Student: The target is a KTSC domain-containing protein from Bacillaceae: MTNRSDHVAGATINSVSYDEKTYTLYVKFDNNVTHIFHDIPSHIYVALSSQTVDDREQYYEEKLKGQFRSQIIDPNS
The starting nanobody, numbered sequentially along its chain, is: QVQLQESGGGLVQAGGSLRLSCAASGSIRKIYYTDWDRQAPGKQRELVATIPDSGTTEYADSVKGRFTISRDNAKNTVYLQMNSLKPEDTAVYYCNALIELSSGRLKFYWGQGTQVTVSS

In silico complex, binder last:
């Protein structure tokens, strides 16, 4: 059935961190899942961490998700 | 409300050049950065070039030395000059930008894309 609800779009970003040496971006969600993105230019980290960005979850979905080499760390998987 | 409009795409033979434009219109106070991304059929979208408001332009390794991103602040327009085009550059090219509205809020916008096709 096409009405199945996927929970990915409802995940809330808890914290964002960035390793300038390796260009690695860490996005931790409220469910403790961490997405690790590689080869991220710093302007994306700055945008995602900004207090004034309107809807950073939308920014994440539109700019980051599915675009860069990434991996997921789920402590409950 | 802000709108990004790409133009300049088309069909070109390998070795040729195209210049893409991304014109921003609306109630814009400041553009923090503009990126060009591209997506070929069956591939992930990839970041091609970025021009921040301050700081250094950056490029994907696959286009360094061939593509140049630039900006005309008076026109709120960003350009992508694409030289020495190869068939693997064939893709839909999207501009996208983080823009400060007059309210002080930053919002992220996409253009609708422009097709670039490089024939051998």
């Amino acid at each position: 059935m096409t009405n199945r609800s996927d929970h990915v779009a409802g995940a809330t970003i808890n914290s964002v961190s960035y390793d300038e040496k390796t260009y690695t971006l860490y996005v931790k969600f409220d469910n403790n899942v961490t997405h690790i993105f590689h080869d991220i230019p710093s302007h994306i980290y700055v945008a995602l961490s900004s207090q004034t960005v309107d809807d950073r979850e939308q920014y994440y979905e539109e700019k980051l998700k599915g675009q860069f080499r990434s991996q997921i760390i789920d402590p409950n998987s | 409300q802000v709108q990004l409009q790409e133009s300049g795409g088309g069909l070109v033979q390998a070795g040729g050049s195209l210049r893409l434009s991304c014109a921003a219109s609306g109630s814009i106070r400041k553009i923090y950065y503009t990126d060009w991304d591209r997506q070929a059929p069956g591939k992930q979208r990839e970041l091609v070039a970025t021009i921040p408001d301050s700081g250094t332009t950056e490029y994907a390794d696959s286009v360094k030395g061939r593509f140049t991103i630039s900006r005309d602040n008076a026109k709120n327009t960003v350009y992508l000059q694409m030289n020495s085009l190869k068939p693997e550059d064939t893709a839909v090219y999207y501009c996208n930008a983080l823009i400060e509205l007059s309210s002080g809020r930053l919002k992220f916008y996409w253009g609708q894309g422009t097709q670039v096709t490089v024939s051998s």

Tutor: Every structure and binding outcome here is a prediction from a modelled interface, not a measurement.

Student: Is the candidate with L to I at position 98, G to N at 104 and F to M at 108 an improvement on the starting nanobody?

Tutor: No, it is predicted to be a large step backward. In the binder's CDR3 loop, L98 rests against target A47 and V53, F108 meets Y59, E62 and K63, and G104 grazes T52. Reshaping two hydrophobic contacts may spoil the fit, but the candidate cannot be placed reliably. The starting design remains the current lead.

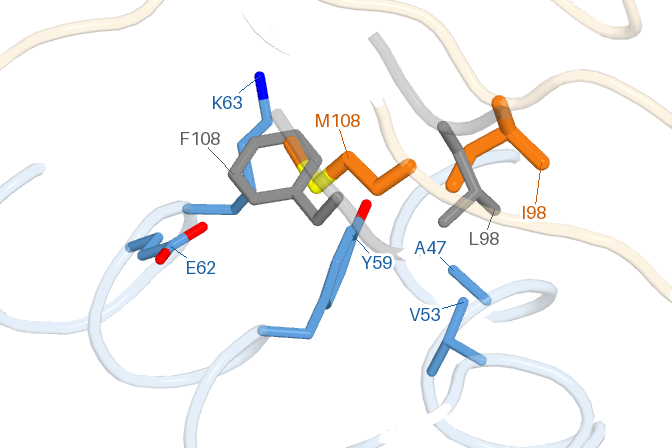
Positions 98 (L to I) and 108 (F to M) near target A47, V53, Y59, E62 and K63, with old side chains gray, new ones orange and target residues blue. Throughout, dashed lines are the polar contacts of just the one model drawn; the description keeps to bonds found in a majority of the models.

Student: Can Y to E at position 33, E to L at 58 and F to Y at 108 be regarded as beneficial?

Tutor: No, they are predicted to be highly detrimental, leaving no dependable binding arrangement. Y33 in CDR1 lies against target H43 and Y59 and hydrogen-bonds to the latter, while E58 in CDR2 only brushes target P41. Glutamate probably cannot replace that ring's packing, though all three substitutions remain suspects.

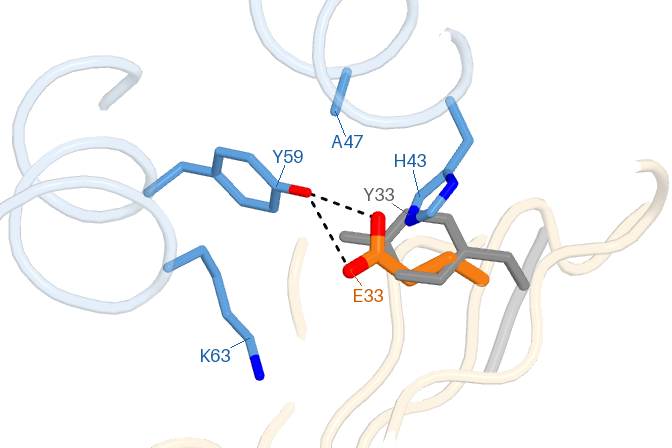
Y to E at position 33, near target H43, A47, Y59 and K63.

Student: Might D to P at position 35, R to Y at 105 and F to E at 108 weaken binding?

Tutor: Yes, far poorer binding is expected. Binder D35 and R105 form salt bridges with target K63 and D54 respectively. The new geometry is uncertain, but both charges disappear, along with the ring at 108.

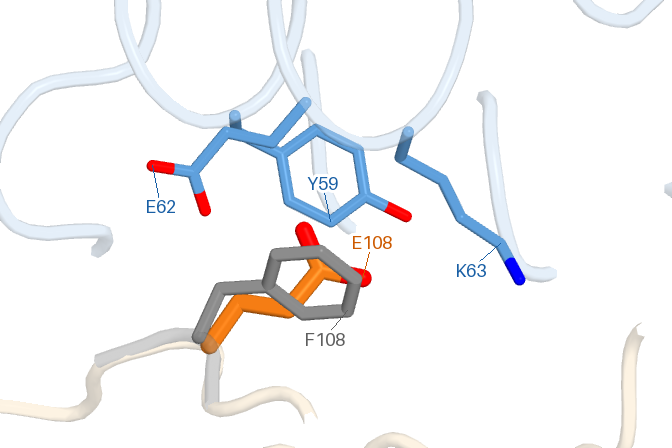
F to E at position 108, overlaid on the earlier pose beside target Y59, E62 and K63.

Student: Is Y to R at position 33 with G to T at 104 an improvement?

Tutor: No, predicted binding falls sharply, and no clear arrangement emerges. Arginine may suit the aromatic surface of target H43 and Y59 poorly, and threonine may restrict CDR3's backbone.

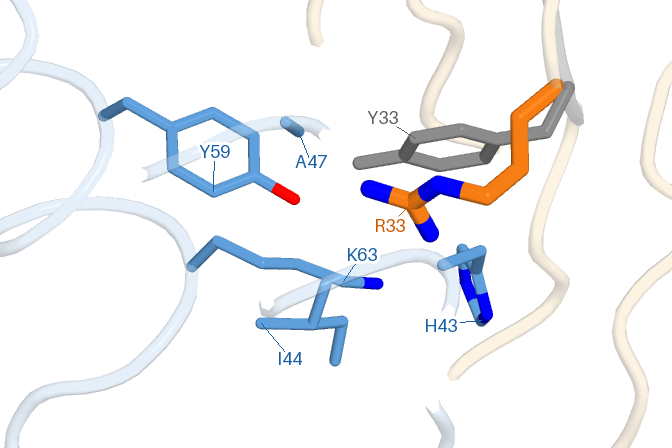
Y to R at position 33, overlaid on the earlier pose beside target H43 and Y59.

Student: Are L to H at position 98 and R to G at 105 beneficial?

Tutor: Yes, a benefit is predicted, and this becomes the current lead. H98 keeps target V53 and trades A47 for Y59, whose ring may suit histidine. G105 gives up the salt bridge to target D54. Elsewhere, framework R45 gains hydrogen bonds to target K63 and Q67, while binder Q44, T50 and L106 lose some contact. Neither substitution earns the credit alone.

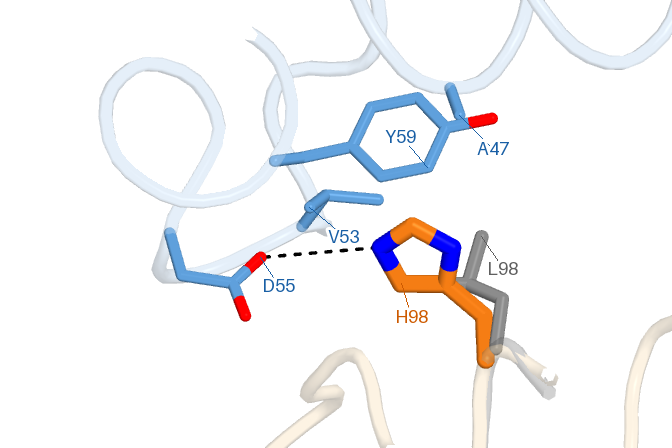
L to H at position 98, near target A47, V53, D55 and Y59.

Student: Might P to L at position 52 with E to R at 100 bind more poorly?

Tutor: No, it is expected to bind better, and both carry forward. Neither old residue touches the target steadily. Now L52 in CDR2 leans on target H43 and R100 grazes T52, although binder H98 loses V53. Extra hydrophobic cover for H43 may help, as may the charge reversal.

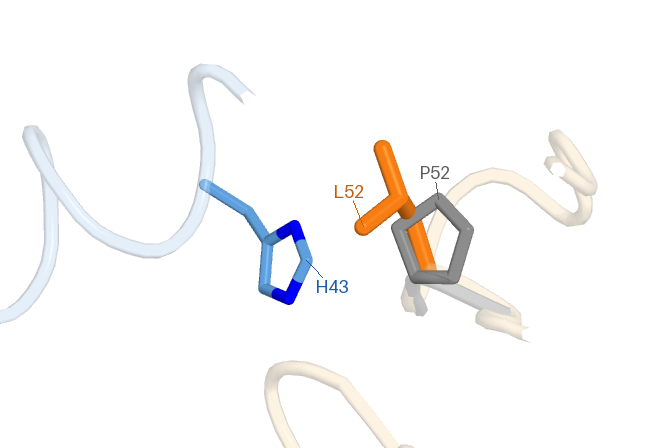
P to L at position 52, beside target H43.

Student: Do L to D at position 106 and F to W at 108 improve on the current lead?

Tutor: No, they are a large predicted setback. L106 nestles against target T52 and V53 and pairs its backbone with D54's, whereas D106 holds no lasting contact, perhaps repelled by D54. W108 still meets target Y59 and K63 and adds E62, but binder R45 loses its recently gained hydrogen bonds.

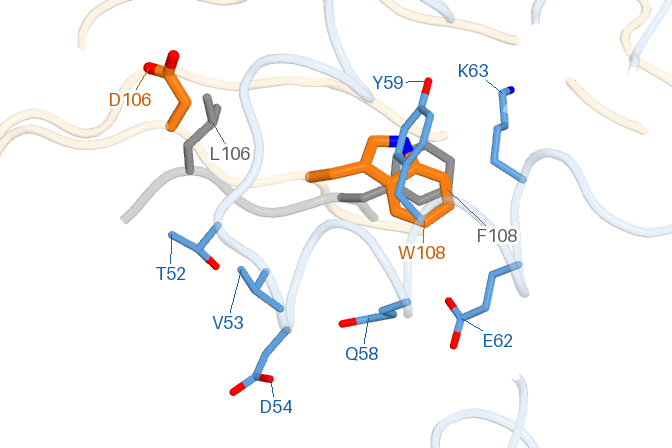
Positions 106 (L to D) and 108 (F to W), near target T52, V53, D54, Y59 and K63.

Student: Can L to Y at position 52, L to D at 106 and F to V at 108 be considered helpful?

Tutor: No, they are computed to be very harmful, with no trustworthy placement. Aspartate again replaces leucine near target D54, valine offers Y59 less surface, and tyrosine might crowd H43.

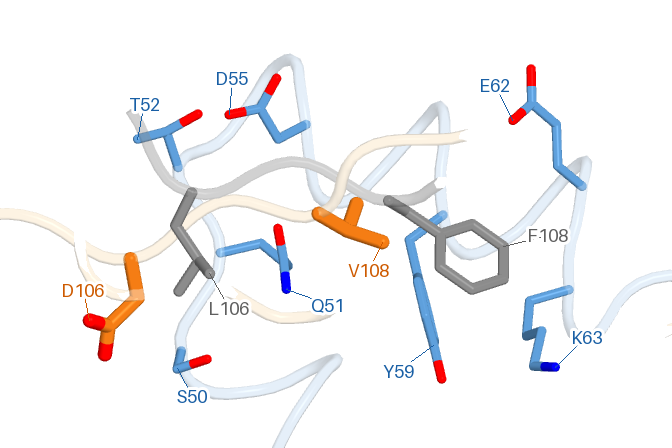
Positions 106 (L to D) and 108 (F to V), near target T52, D55, Y59 and K63.

Student: Might L to R at position 52 and N to K at 96 weaken binding?

Tutor: Yes, much weaker binding is expected. Binder N96 hydrogen-bonds to target K63, so lysine there could set like charges together, while arginine replaces the leucine covering H43. The modelled complex is too uncertain to confirm either cause.

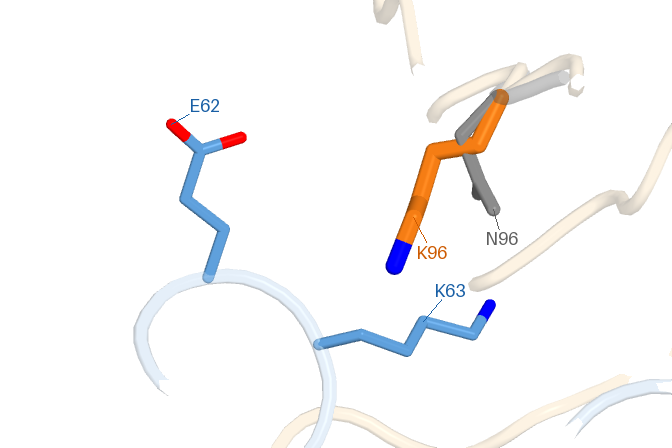
N to K at position 96, overlaid on the earlier pose beside target E62 and K63.

Student: Is R to S at position 100 with F to Y at 108 an improvement?

Tutor: No, it is predicted to be far worse, with no settled arrangement. Binder R100 only skims target T52, and tyrosine merely adds a hydroxyl to the ring against Y59 and K63. That hydroxyl may be hard to accommodate, but the contacts do not explain so large a drop.

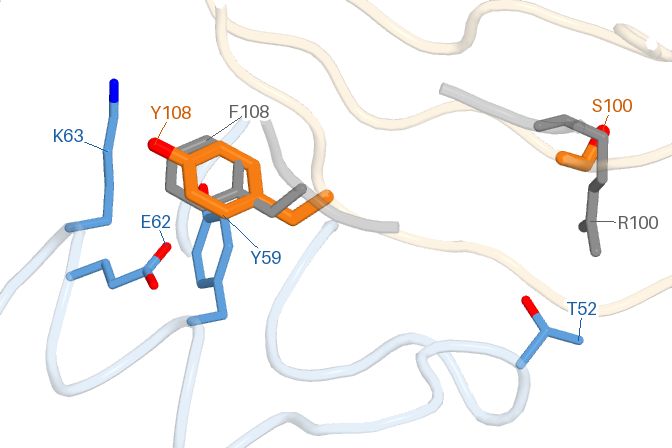
Positions 100 (R to S) and 108 (F to Y), near target T52, Y59, E62 and K63.

Student: Are Y to S at position 33 and L to V at 52 beneficial?

Tutor: No, they are predicted to be detrimental, though less severely. V52 preserves contact with target H43, but S33 hardly reaches it and lacks tyrosine's hydrogen bond to Y59. Losing the large ring seems the likelier cause.

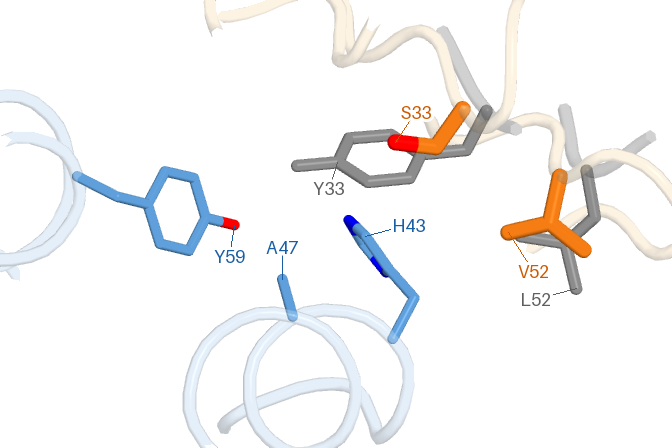
Positions 33 (Y to S) and 52 (L to V), near target H43, A47 and Y59.

Student: Might E to N at position 58 with N to H at 96 bind more poorly?

Tutor: Yes, far poorer binding is expected, and the placement is unreliable. Binder E58 scarcely meets target P41, so suspicion falls on 96, where a bulkier histidine may disrupt the hydrogen bond to target K63.

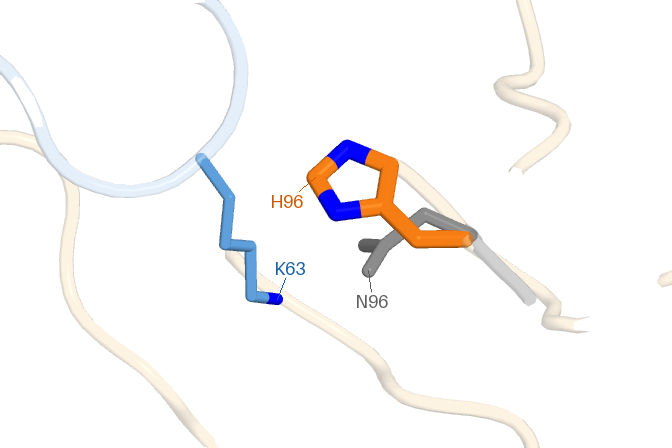
N to H at position 96, overlaid on the earlier pose beside target K63.

Student: Do Y to F at position 33 and G to N at 105 improve on the current lead?

Tutor: No, predicted binding drops steeply. F33 touches target H43 and A47 but has no hydroxyl for Y59, and N105 loses glycine's faint contact with D54. Binder H98 also leaves Y59 and R45 loses hydrogen bonds, although K107 gains a salt bridge to target D55. Replacing the flexible glycine may rearrange CDR3.

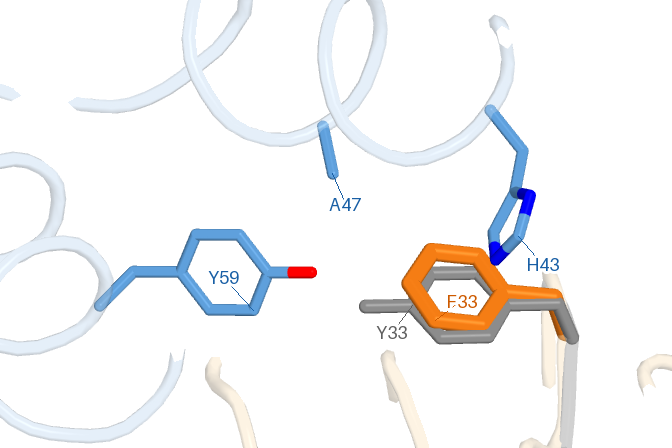
Y to F at position 33, near target H43, A47 and Y59.

Student: Can D to N at position 35 with F to W at 108 be regarded as beneficial?

Tutor: No, it is predicted to be strongly detrimental. Binder D35 hydrogen-bonds to target H43 and pairs with K63's charge. Neutral asparagine cannot keep that salt bridge, and tryptophan adds bulk beside the same lysine. Without a reliable structure, either could be responsible.

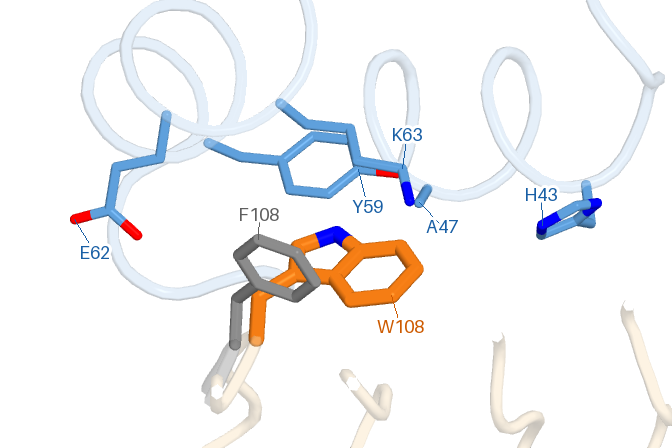
F to W at position 108, overlaid on the earlier pose beside target Y59, E62 and K63.

Student: Might Y to F at position 33, H to G at 98 and L to K at 106 weaken binding?

Tutor: No, better binding is expected, and this becomes the current lead. K106 keeps leucine's contacts and adds others, including a salt bridge to target D54 and hydrogen bonds to the backbone of S50 and Q51. G98 and F33 give up contact with target Y59, but F33 keeps H43 and, like F108, now reaches V53, perhaps through space that glycine frees. Binder Y32 also meets target T52. Since F33 appears in an earlier setback too, its value may depend on its neighbours.

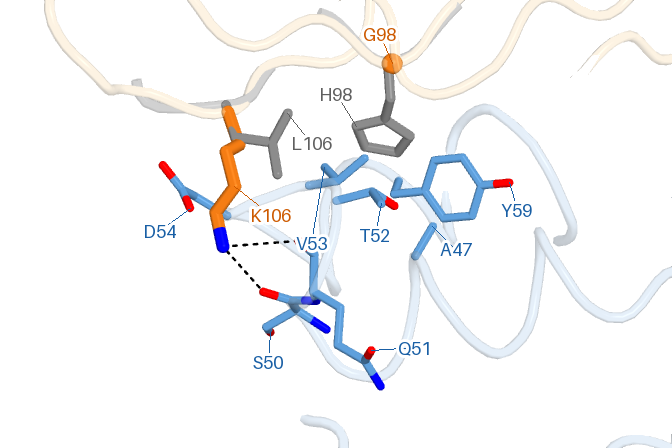
Positions 98 (H to G) and 106 (L to K), near target S50, Q51, T52, V53, D54 and Y59.

Student: Is K to S at position 30 with K to L at 106 an improvement?

Tutor: No, it is a large predicted step backward. Binder position 30 makes no steady contact either way, whereas L106 loses lysine's network and only grazes target T52. Binder F33 and F108 also lose V53. This points to K106 without isolating it. Leucine packs well there in earlier leads, so the surrounding substitutions probably matter.

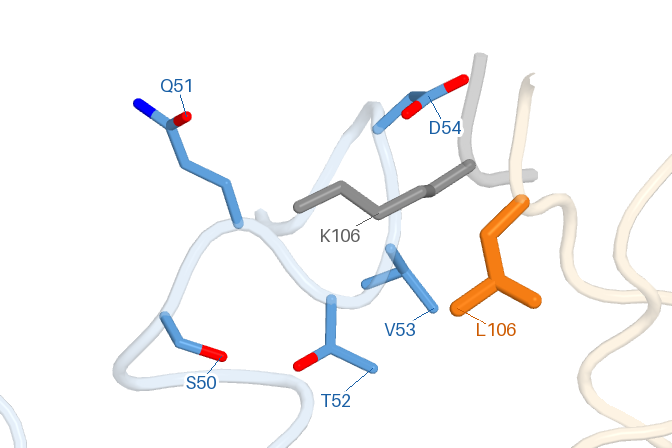
K to L at position 106, near target S50, Q51, T52, V53 and D54.

Student: Which design is best overall?

Tutor: The one carrying F33, L52, G98, R100, G105 and K106, predicted to bind far better than the start, with a confidently modelled interface: QVQLQESGGGLVQAGGSLRLSCAASGSIRKIYFTDWDRQAPGKQRELVATILDSGTTEYADSVKGRFTISRDNAKNTVYLQMNSLKPEDTAVYYCNAGIRLSSGGKKFYWGQGTQVTVSS

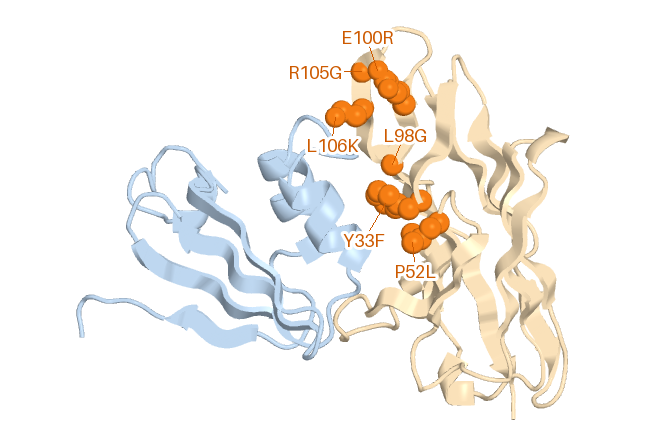
The final complex, with the target pale blue, the binder pale orange and side chains that differ from the start as orange spheres.

Student: What does this target want from a binder?

Tutor: The predictions favor acidic and small polar partners for target K63, supplied by binder D35, D37 and N96, with F108 lying against target V53, Y59 and K63. Around target H43, they favor an aromatic ring at binder position 33, a hydrophobic side chain at 52 and D35's hydrogen bond. For the target loop from S50 to D54, they favor lysine at 106, whose long chain can pack while its charged tip bonds. The framework contributes too: Q44 and R45 bond to the target's backbone, L47 covers P41 and F68, and W110 engages E62 and K63.

The predictions disfavor candidates that replace F108, remove D35's charge, enlarge N96, put aspartate at 106, or make position 33 small or charged. Because every candidate combines substitutions, these are patterns rather than proven single-residue effects.